Refining a nanobody against a peptidase A2 domain

The starting design is a 116-residue nanobody that sits with all three CDR loops against a peptidase A2 domain-containing protein from Chloroflexota.

Target sequence: MGLIVKSLAFYGIKGTGKCEVLLDTGASTSFIRQDVAERLGEVRPTPVPLRFRLGNNTVMEADKTVDLMVEINGHKVWHYFLAVPELPYEVILGADFFQKWKIKLDPATEEFIIDEKALEILLA

Starting nanobody: EVQLVESGGGLVQPGRSLTLSCAASGFTFSDAIMGWYRQAPGKQRELVAAIYHDLESYADSVKGRFTISRDNAKNSIYLQMNSLRPEDTALYYCAAYIPSPNTQYWGQGTQVTVSS

Modelled complex:
């Protein structure tokens, strides 16, 4: 399966904007580039830095978070992102996002698959 | 109501192993950065290990000897402590950091004593 990249709307307390998003169901965690996070929302420190590796095996640290809403097929949902200084995309949406909101990707069409009834229950 | 309940502490000889457990309730477990901290008498509380999803972090003094893990089905984290040393003697606290509402919660701690 190739890379799935989409332009998605994000909403934070400082502003809104469309962001280039890698949809990566193989990543356990969602990330945002720190400059984008600081433009859109209130960036907060974590109590401890968290180490991770991107695809090039370079060890990086994330020590900041931000809460944002992301719009998926007309639905606005909250998510926590680790804000990191360097990222090849503005946002990476990981498995934590897809599992939390019960959203799937169709690998053939690269579109979101949403159980509307389940999502309404989660948002209630 | 957030609750963190540690267990598994005790008296153990140097070179031996212990496993600490922490059962969590009252929050969405997957949203939290979970961690183990320790405090020895007369010292400040220090990070031992933290876990968020599959991301792990360790203090240099325990790297290679201690392993943090979690079981989402049981809303629990664990600390496997191998090759214990007298300097590992401390009160070990489970902690949960929840980004919204940006709050860190603490358990009451479990004592680990490493002594001949």
């Amino acid at each position: 399966m190739g890379l799935i990249v989409k332009s998605l709307a994000f909403y934070g307390i400082k502003g809104t904007g469309k962001c280039e998003v890698l949809l990566d169901t193989g990543a356990s965690t969602s990330f945002i580039r720190q400059d984008v996070a600081e433009r859109l929302g209130e960036v907060r420190p974590t109590p401890v830095p968290l180490r991770f590796r991107l695809g090039n095996n370079t060890v990086m640290e994330a020590d900041k978070t931000v809460d944002l809403m992301v719009e998926i097929n007309g639905h606005k949902v909250w998510h926590y992102f680790l804000a990191v200084p360097e990222l090849p995309y503005e946002v990476i949406l990981g498995a934590d996002f897809f599992q939390k909101w019960k959203i799937k990707l169709d690998p053939a069409t690269e579109e979101f698959i949403i159980d509307e009834k389940a999502l309404e229950i989660l948002l209630a | 109501e957030v609750q963190l309940v540690e267990s598994g502490g005790g008296l153990v000889q140097p070179g031996r192993s212990l496993t600490l457990s922490c059962a969590a309730s009252g929050f969405t477990f997957s949203d939290a950065i979970m961690g183990w901290y320790r405090q020895a008498p007369g010292k400040q509380r220090e990070l031992v290990a933290a876990i968020y999803h599959d991301l792990e972090s360790y203090a240099d003094s325990v790297k290679g000897r201690f392993t943090i893990s979690r079981d989402n089905a049981k809303n629990s984290i664990y600390l496997q402590m191998n090759s214990l040393r007298p300097e590992d003697t401390a009160l070990y606290y489970c902690a949960a950091y929840i980004p919204s509402p940006n709050t860190q919660y603490w358990g009451q701690g479990t004592q680990v004593t490493v002594s001949s």

Residues are numbered sequentially along each chain, not by an antibody scheme. CDR1 reaches the target's K100, T46 and L50. CDR2 hydrogen-bonds to the target's S28 and T29 and covers its hydrophobic L50, F52 and L82, while CDR3 rests on its R44, P47 and Y80. All structures and outcomes here are computed predictions, untested by experiment. Each trial modifies the working design, meaning the best one so far.

Trial 1 combines L55→D in CDR2 with N102→D in CDR3. The leucine touches target T29 and F52, and the asparagine touches target R44. The predicted outcome is a large loss of affinity, with no reliable binding arrangement. Putting a charge against a phenylalanine is a plausible cause, though the two substitutions cannot be separated.

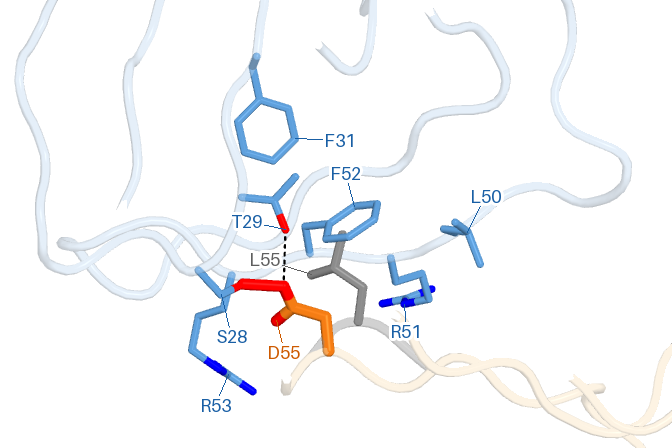
L55→D near target T29, L50 and F52, with the old side chain gray, the new one orange and target residues blue. Only one of the repeated predictions is pictured each time, with dashes for its possible hydrogen bonds; the text follows the consensus of the predictions, so the two can differ.

Trial 2 pairs S57→L with S100→K. Binder S57 hydrogen-bonds to the backbone of target P49, and binder S100 lies against target Y80. The variant is predicted to be a far weaker binder and cannot be placed confidently. Leucine has no hydroxyl to offer that backbone, and the lysine may be unwelcome near target K100; either could contribute.

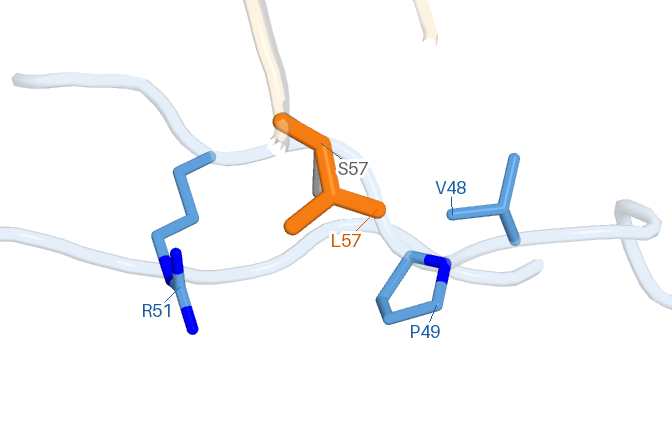
S57→L, laid onto the earlier design's pose, near target V48, P49 and R51.

Trial 3 makes P99→L in CDR3, where the proline meets target Y80. With this substitution, the nanobody is predicted to bind more strongly. Leucine keeps Y80 and also reaches target T65, although binder A50 loses touch with target V48. A longer hydrophobic side chain, or a backbone freed from proline's ring, may fit these strands better. L99 joins the working design.

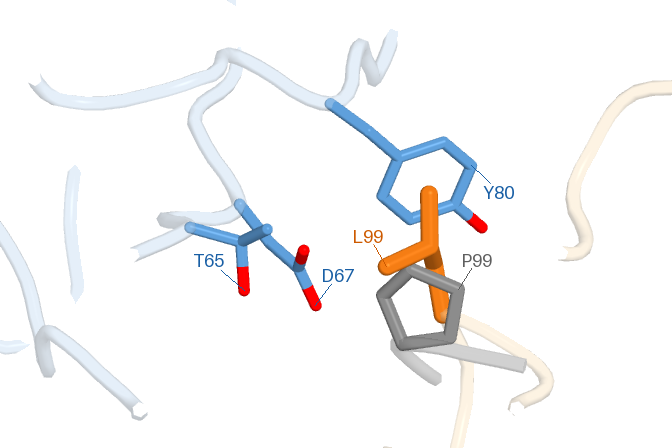
P99→L beside target T65, D67 and Y80.

Trial 4 tries L99→F, replacing the leucine that spans target T65 and Y80. The complex is expected to form about as readily as before. Phenylalanine keeps both contacts, but among other shifts, binder D31 loses its salt bridge to target K100. Any benefit from the ring may be offset by disturbing its neighbors, and leucine stays.

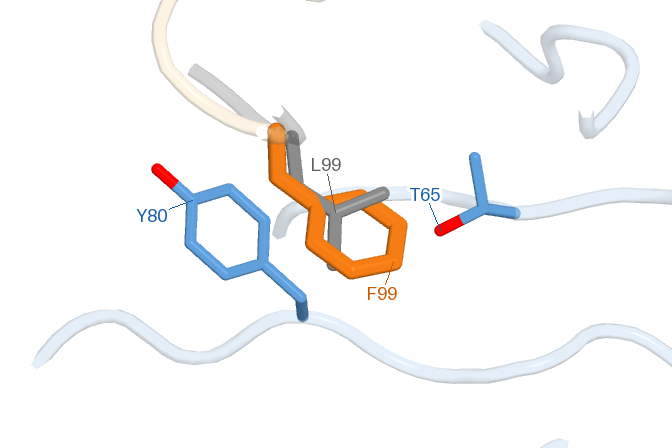
L99→F beside target T65 and Y80.

Trial 5 combines Y52→H with S100→I. The CDR2 tyrosine sits among target T29, L50 and L82, while the serine touches target Y80. Incorporating the pair is predicted to reduce affinity sharply, and no dependable complex emerges. The smaller, more polar histidine may suit the two leucines poorly, though the branched isoleucine could also strain CDR3.

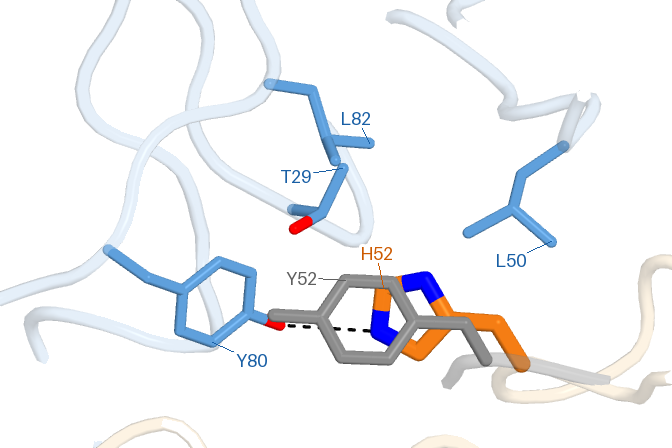
Y52→H among target T29, L50, Y80 and L82.

Trial 6 makes E56→P at a CDR2 position that only grazes target R51. Computed binding is far worse than that of the working design, and the nanobody's placement becomes uncertain. With so little contact to lose, the likely cause is the backbone: proline restricts its shape and removes the amide hydrogen used in hydrogen bonding.

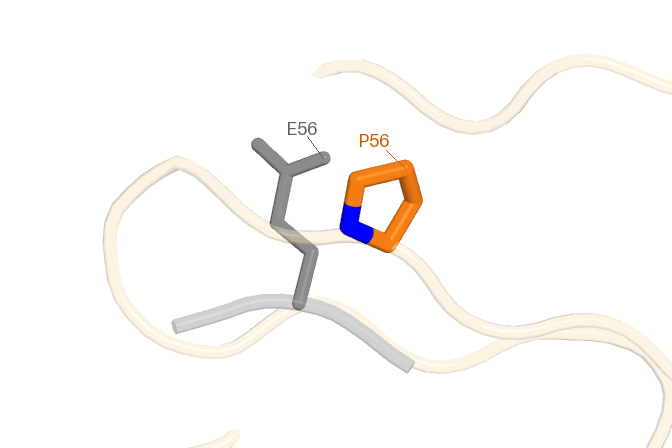
E56→P, with no target residue close enough to be drawn.

Trial 7 introduces N102→H alone, where the asparagine leans on target R44. The prediction is a gain of affinity. Histidine keeps that contact and adds a hydrogen bond to target D67, probably because its ring carries a donor far enough to reach the carboxylate. H102 is carried forward.

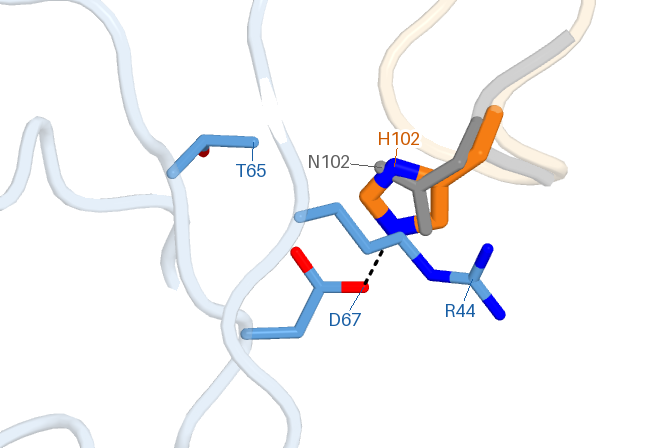
N102→H near target R44, T65 and D67.

Trial 8 pairs D31→F in CDR1 with S100→D. Both old residues touch target Y80, and D31 also forms the salt bridge to target K100. This variant is modelled as much the weaker binder. Both replacements still meet Y80, and the phenylalanine lies against the lysine, but the salt bridge is gone and binder Y52 and H53 lose some contacts. The missing charge pair is a reasonable suspect, though the new aspartate may share the blame.

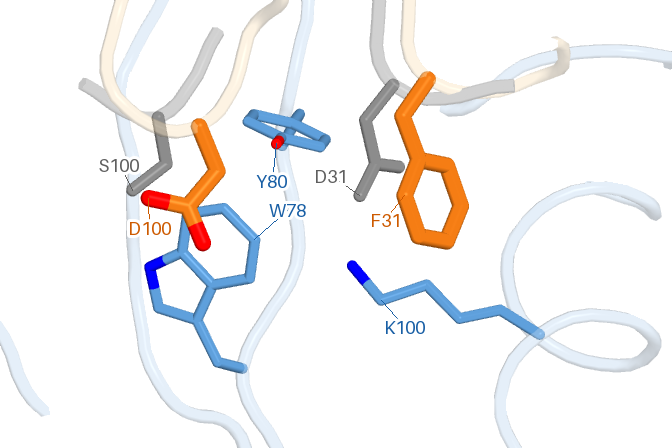
D31→F and S100→D near target W78, Y80 and K100.

Trial 9 makes L99→V, shortening the side chain that contacts target T65 and Y80. Carrying valine, the nanobody is predicted to bind less strongly. Valine reaches only Y80, and binder S100 slips off that ring. A new backbone hydrogen bond between binder E56 and target R51 apparently cannot compensate for a poorer fit in CDR3.

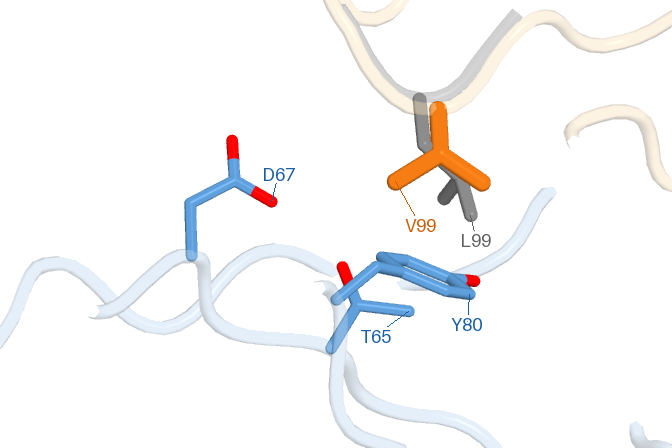
L99→V beside target T65, D67 and Y80.

Trial 10 tests Y52→L, at the tyrosine covering target T29, L50 and L82. The complex is predicted to form about as readily. Leucine gives up T29 but keeps both target leucines, while binder H53 gains a hydrogen bond to target Y80 and binder E56 one to target R51. Hydrophobic contact thus seems to matter more here than the ring itself. The working design keeps tyrosine.

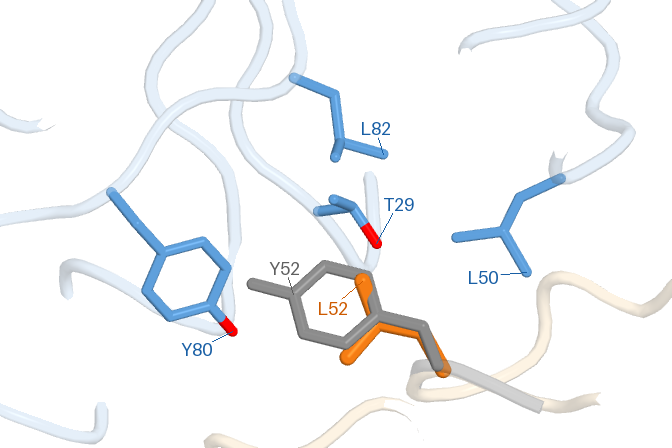
Y52→L among target T29, L50, Y80 and L82.

Trial 11 combines T28→I and D31→E in CDR1. The threonine has no consistent target contact, while the aspartate touches target Y80 and pairs with target K100. Together they are predicted to boost affinity. Isoleucine also stays off the target, glutamate preserves both interactions, and binder L99 loses target T65. The longer acid may reach the lysine more comfortably, but this trial cannot divide the credit. Both substitutions are kept.

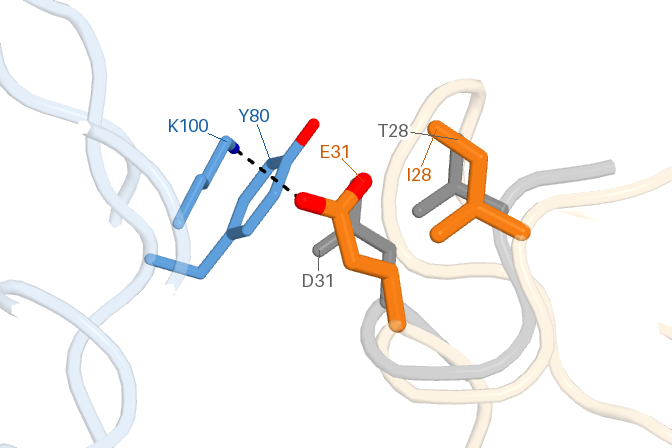
D31→E and T28→I, with target Y80 and K100.

Trial 12 makes P101→L at a CDR3 position with no lasting hold on the target. Predicted binding is better than that of the working design. Leucine makes no steady contact either, but binder Q104 settles against target P47 and binder S100 eases away from target Y80. Direct contacts do not explain the gain; removing proline may let the loop adjust. L101 is carried forward.

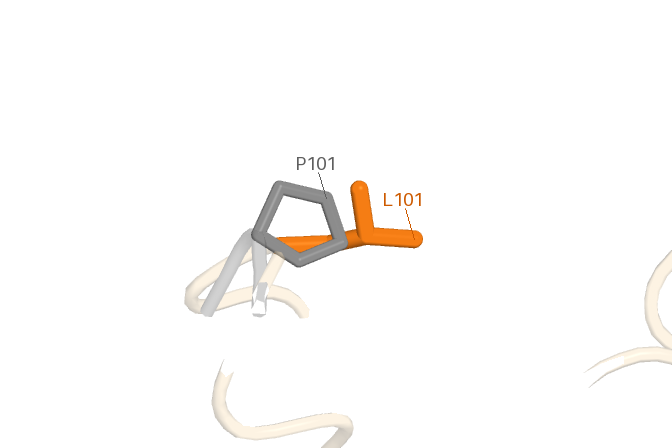
P101→L, with no target residue near enough to be drawn.

Trial 13 pairs A50→E with Y52→W in CDR2. The alanine brushes target V48 and L50, and the tyrosine rests on target T29, L50 and L82. The computed result is a large loss of affinity, without a trustworthy bound structure. A charge beside hydrophobic residues, an oversized ring, or both could spoil this patch.

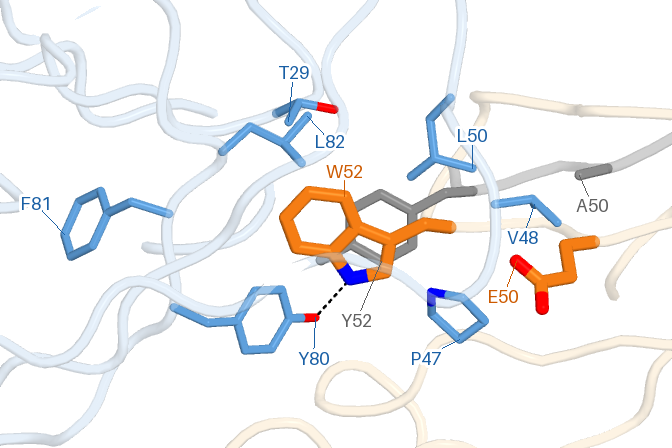
Y52→W and A50→E near target T29, V48, L50 and L82.

Trial 14 combines H53→Y with S100→M. The histidine hydrogen-bonds to the target's S28 backbone and T29 and touches its D96, while the serine now only skims target Y80. The variant is predicted to be neither clearly stronger nor weaker. Tyrosine retains just the D96 contact, methionine hardly meets Y80, and binder L55 picks up target T29. The histidine's hydrogen bonds may therefore be replaceable by packing. Neither substitution is kept.

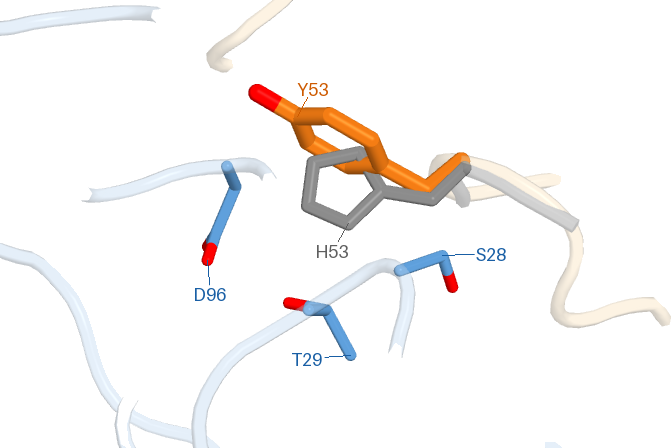
H53→Y near target S28, T29 and D96.

Trial 15 repeats L99→F, now in a working design carrying I28, E31, L101 and H102, where L99 touches only target Y80. With phenylalanine, the nanobody is predicted to bind far less strongly. The ring contacts target T65 and Y80, and binder I33 gains target P47, so the contacts do not explain the loss. The altered loops may have less room for bulk that was tolerated in trial 4.

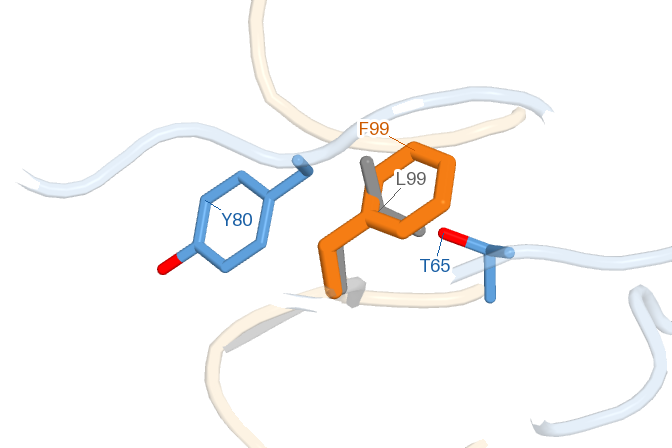
L99→F beside target T65 and Y80.

Trial 16 makes E31→D, shortening the glutamate that lies against target Y80 and K100 and forms the salt bridge. The complex is expected to form less readily. Aspartate keeps the bridge and Y80 but no longer packs along the lysine. Because binder I28 remains, this isolates position 31 and suggests that glutamate's extra methylene is useful in itself.

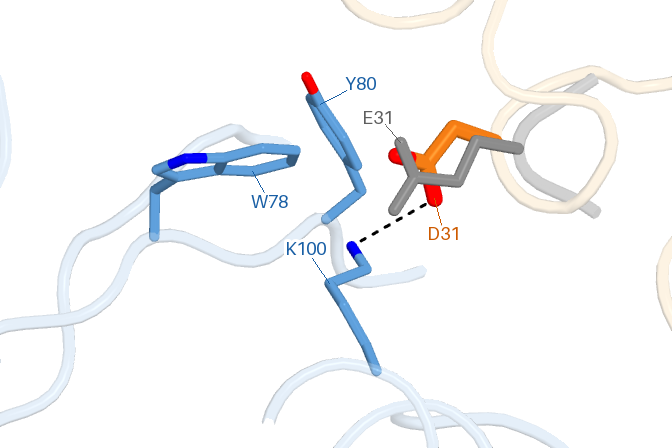
E31→D near target W78, Y80 and K100.

Trial 17 combines Y97→I and Q104→L, changing two CDR3 residues that both rest on target P47. Incorporating them is predicted to reduce affinity greatly, leaving no convincing docked arrangement. Aromatic rings stack well on proline, so losing the tyrosine may matter, although the glutamine's share is unknown.

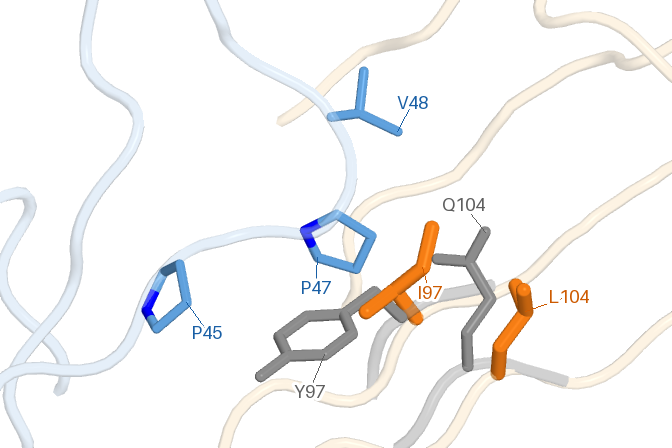
Y97→I and Q104→L near target P45, P47 and V48.

Trial 18 pairs E31→I with Y97→S. The glutamate engages target Y80 and K100, and the tyrosine covers target P47. Modelled binding is far worse than that of the working design, with no well-defined placement. Isoleucine cannot form a salt bridge and serine offers little packing surface, so two separate footholds are probably weakened at once.

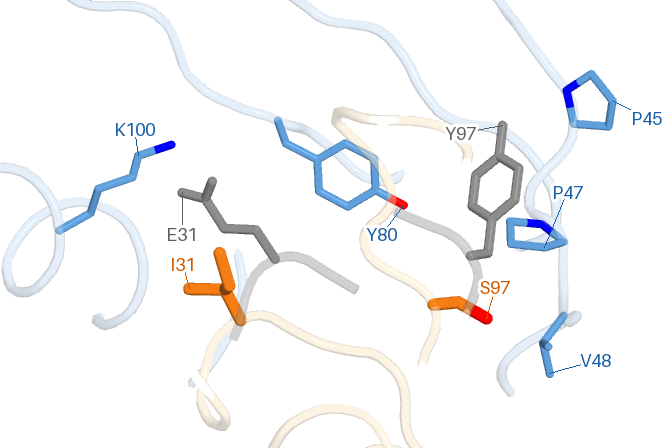
Y97→S and E31→I with target P47, V48, Y80 and K100.

The best design overall is the one from trial 12, carrying T28→I, D31→E, P99→L, P101→L and N102→H. It is predicted to bind far better than the starting design, and its interface is modelled with confidence.

Final nanobody: EVQLVESGGGLVQPGRSLTLSCAASGFIFSEAIMGWYRQAPGKQRELVAAIYHDLESYADSVKGRFTISRDNAKNSIYLQMNSLRPEDTALYYCAAYILSLHTQYWGQGTQVTVSS

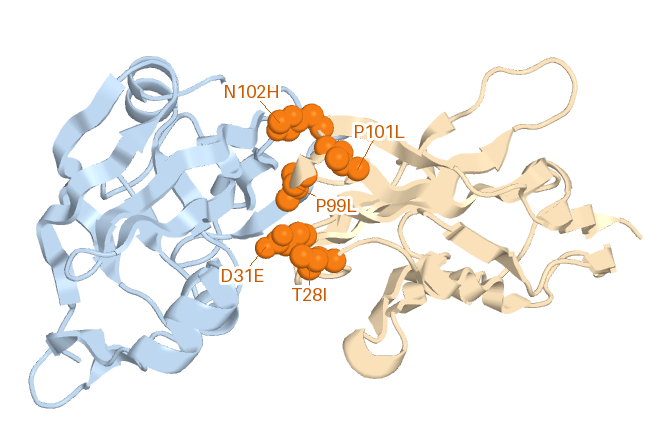
The whole final complex, with the target pale blue, the binder pale orange and side chains that differ from the start as orange spheres.

Against this target, the predictions favor hydrophobic packing flanked by well-matched polar groups. Binder position 31 does best with an acid, glutamate over aspartate, to pair with target K100 and lie against Y80. Histidine suits binder position 102, where it ends up hydrogen-bonding to target R44 and D67. At binder position 99, leucine is favored against target Y80: proline and valine do worse, and phenylalanine ranges from neutral to very harmful depending on the surrounding sequence. Leucine is also preferred to proline at binder position 101, despite making no steady contact.

The rest of the modelled interface is inherited from the start. Binder position 52 takes tyrosine or leucine over target L50 and L82, binder L55 covers target F31, L50 and F52, and binder Y97 and Q104 rest on target P47. Binder E56 and S57 hydrogen-bond to the target backbone at R51 and P49. The predictions argue against proline at binder position 56. Less certainly, because the evidence comes from paired substitutions, they also disfavor acids at binder positions 50 and 55, histidine or tryptophan at 52, hydrophobic residues at 31 or 57, and giving up the ring at 97.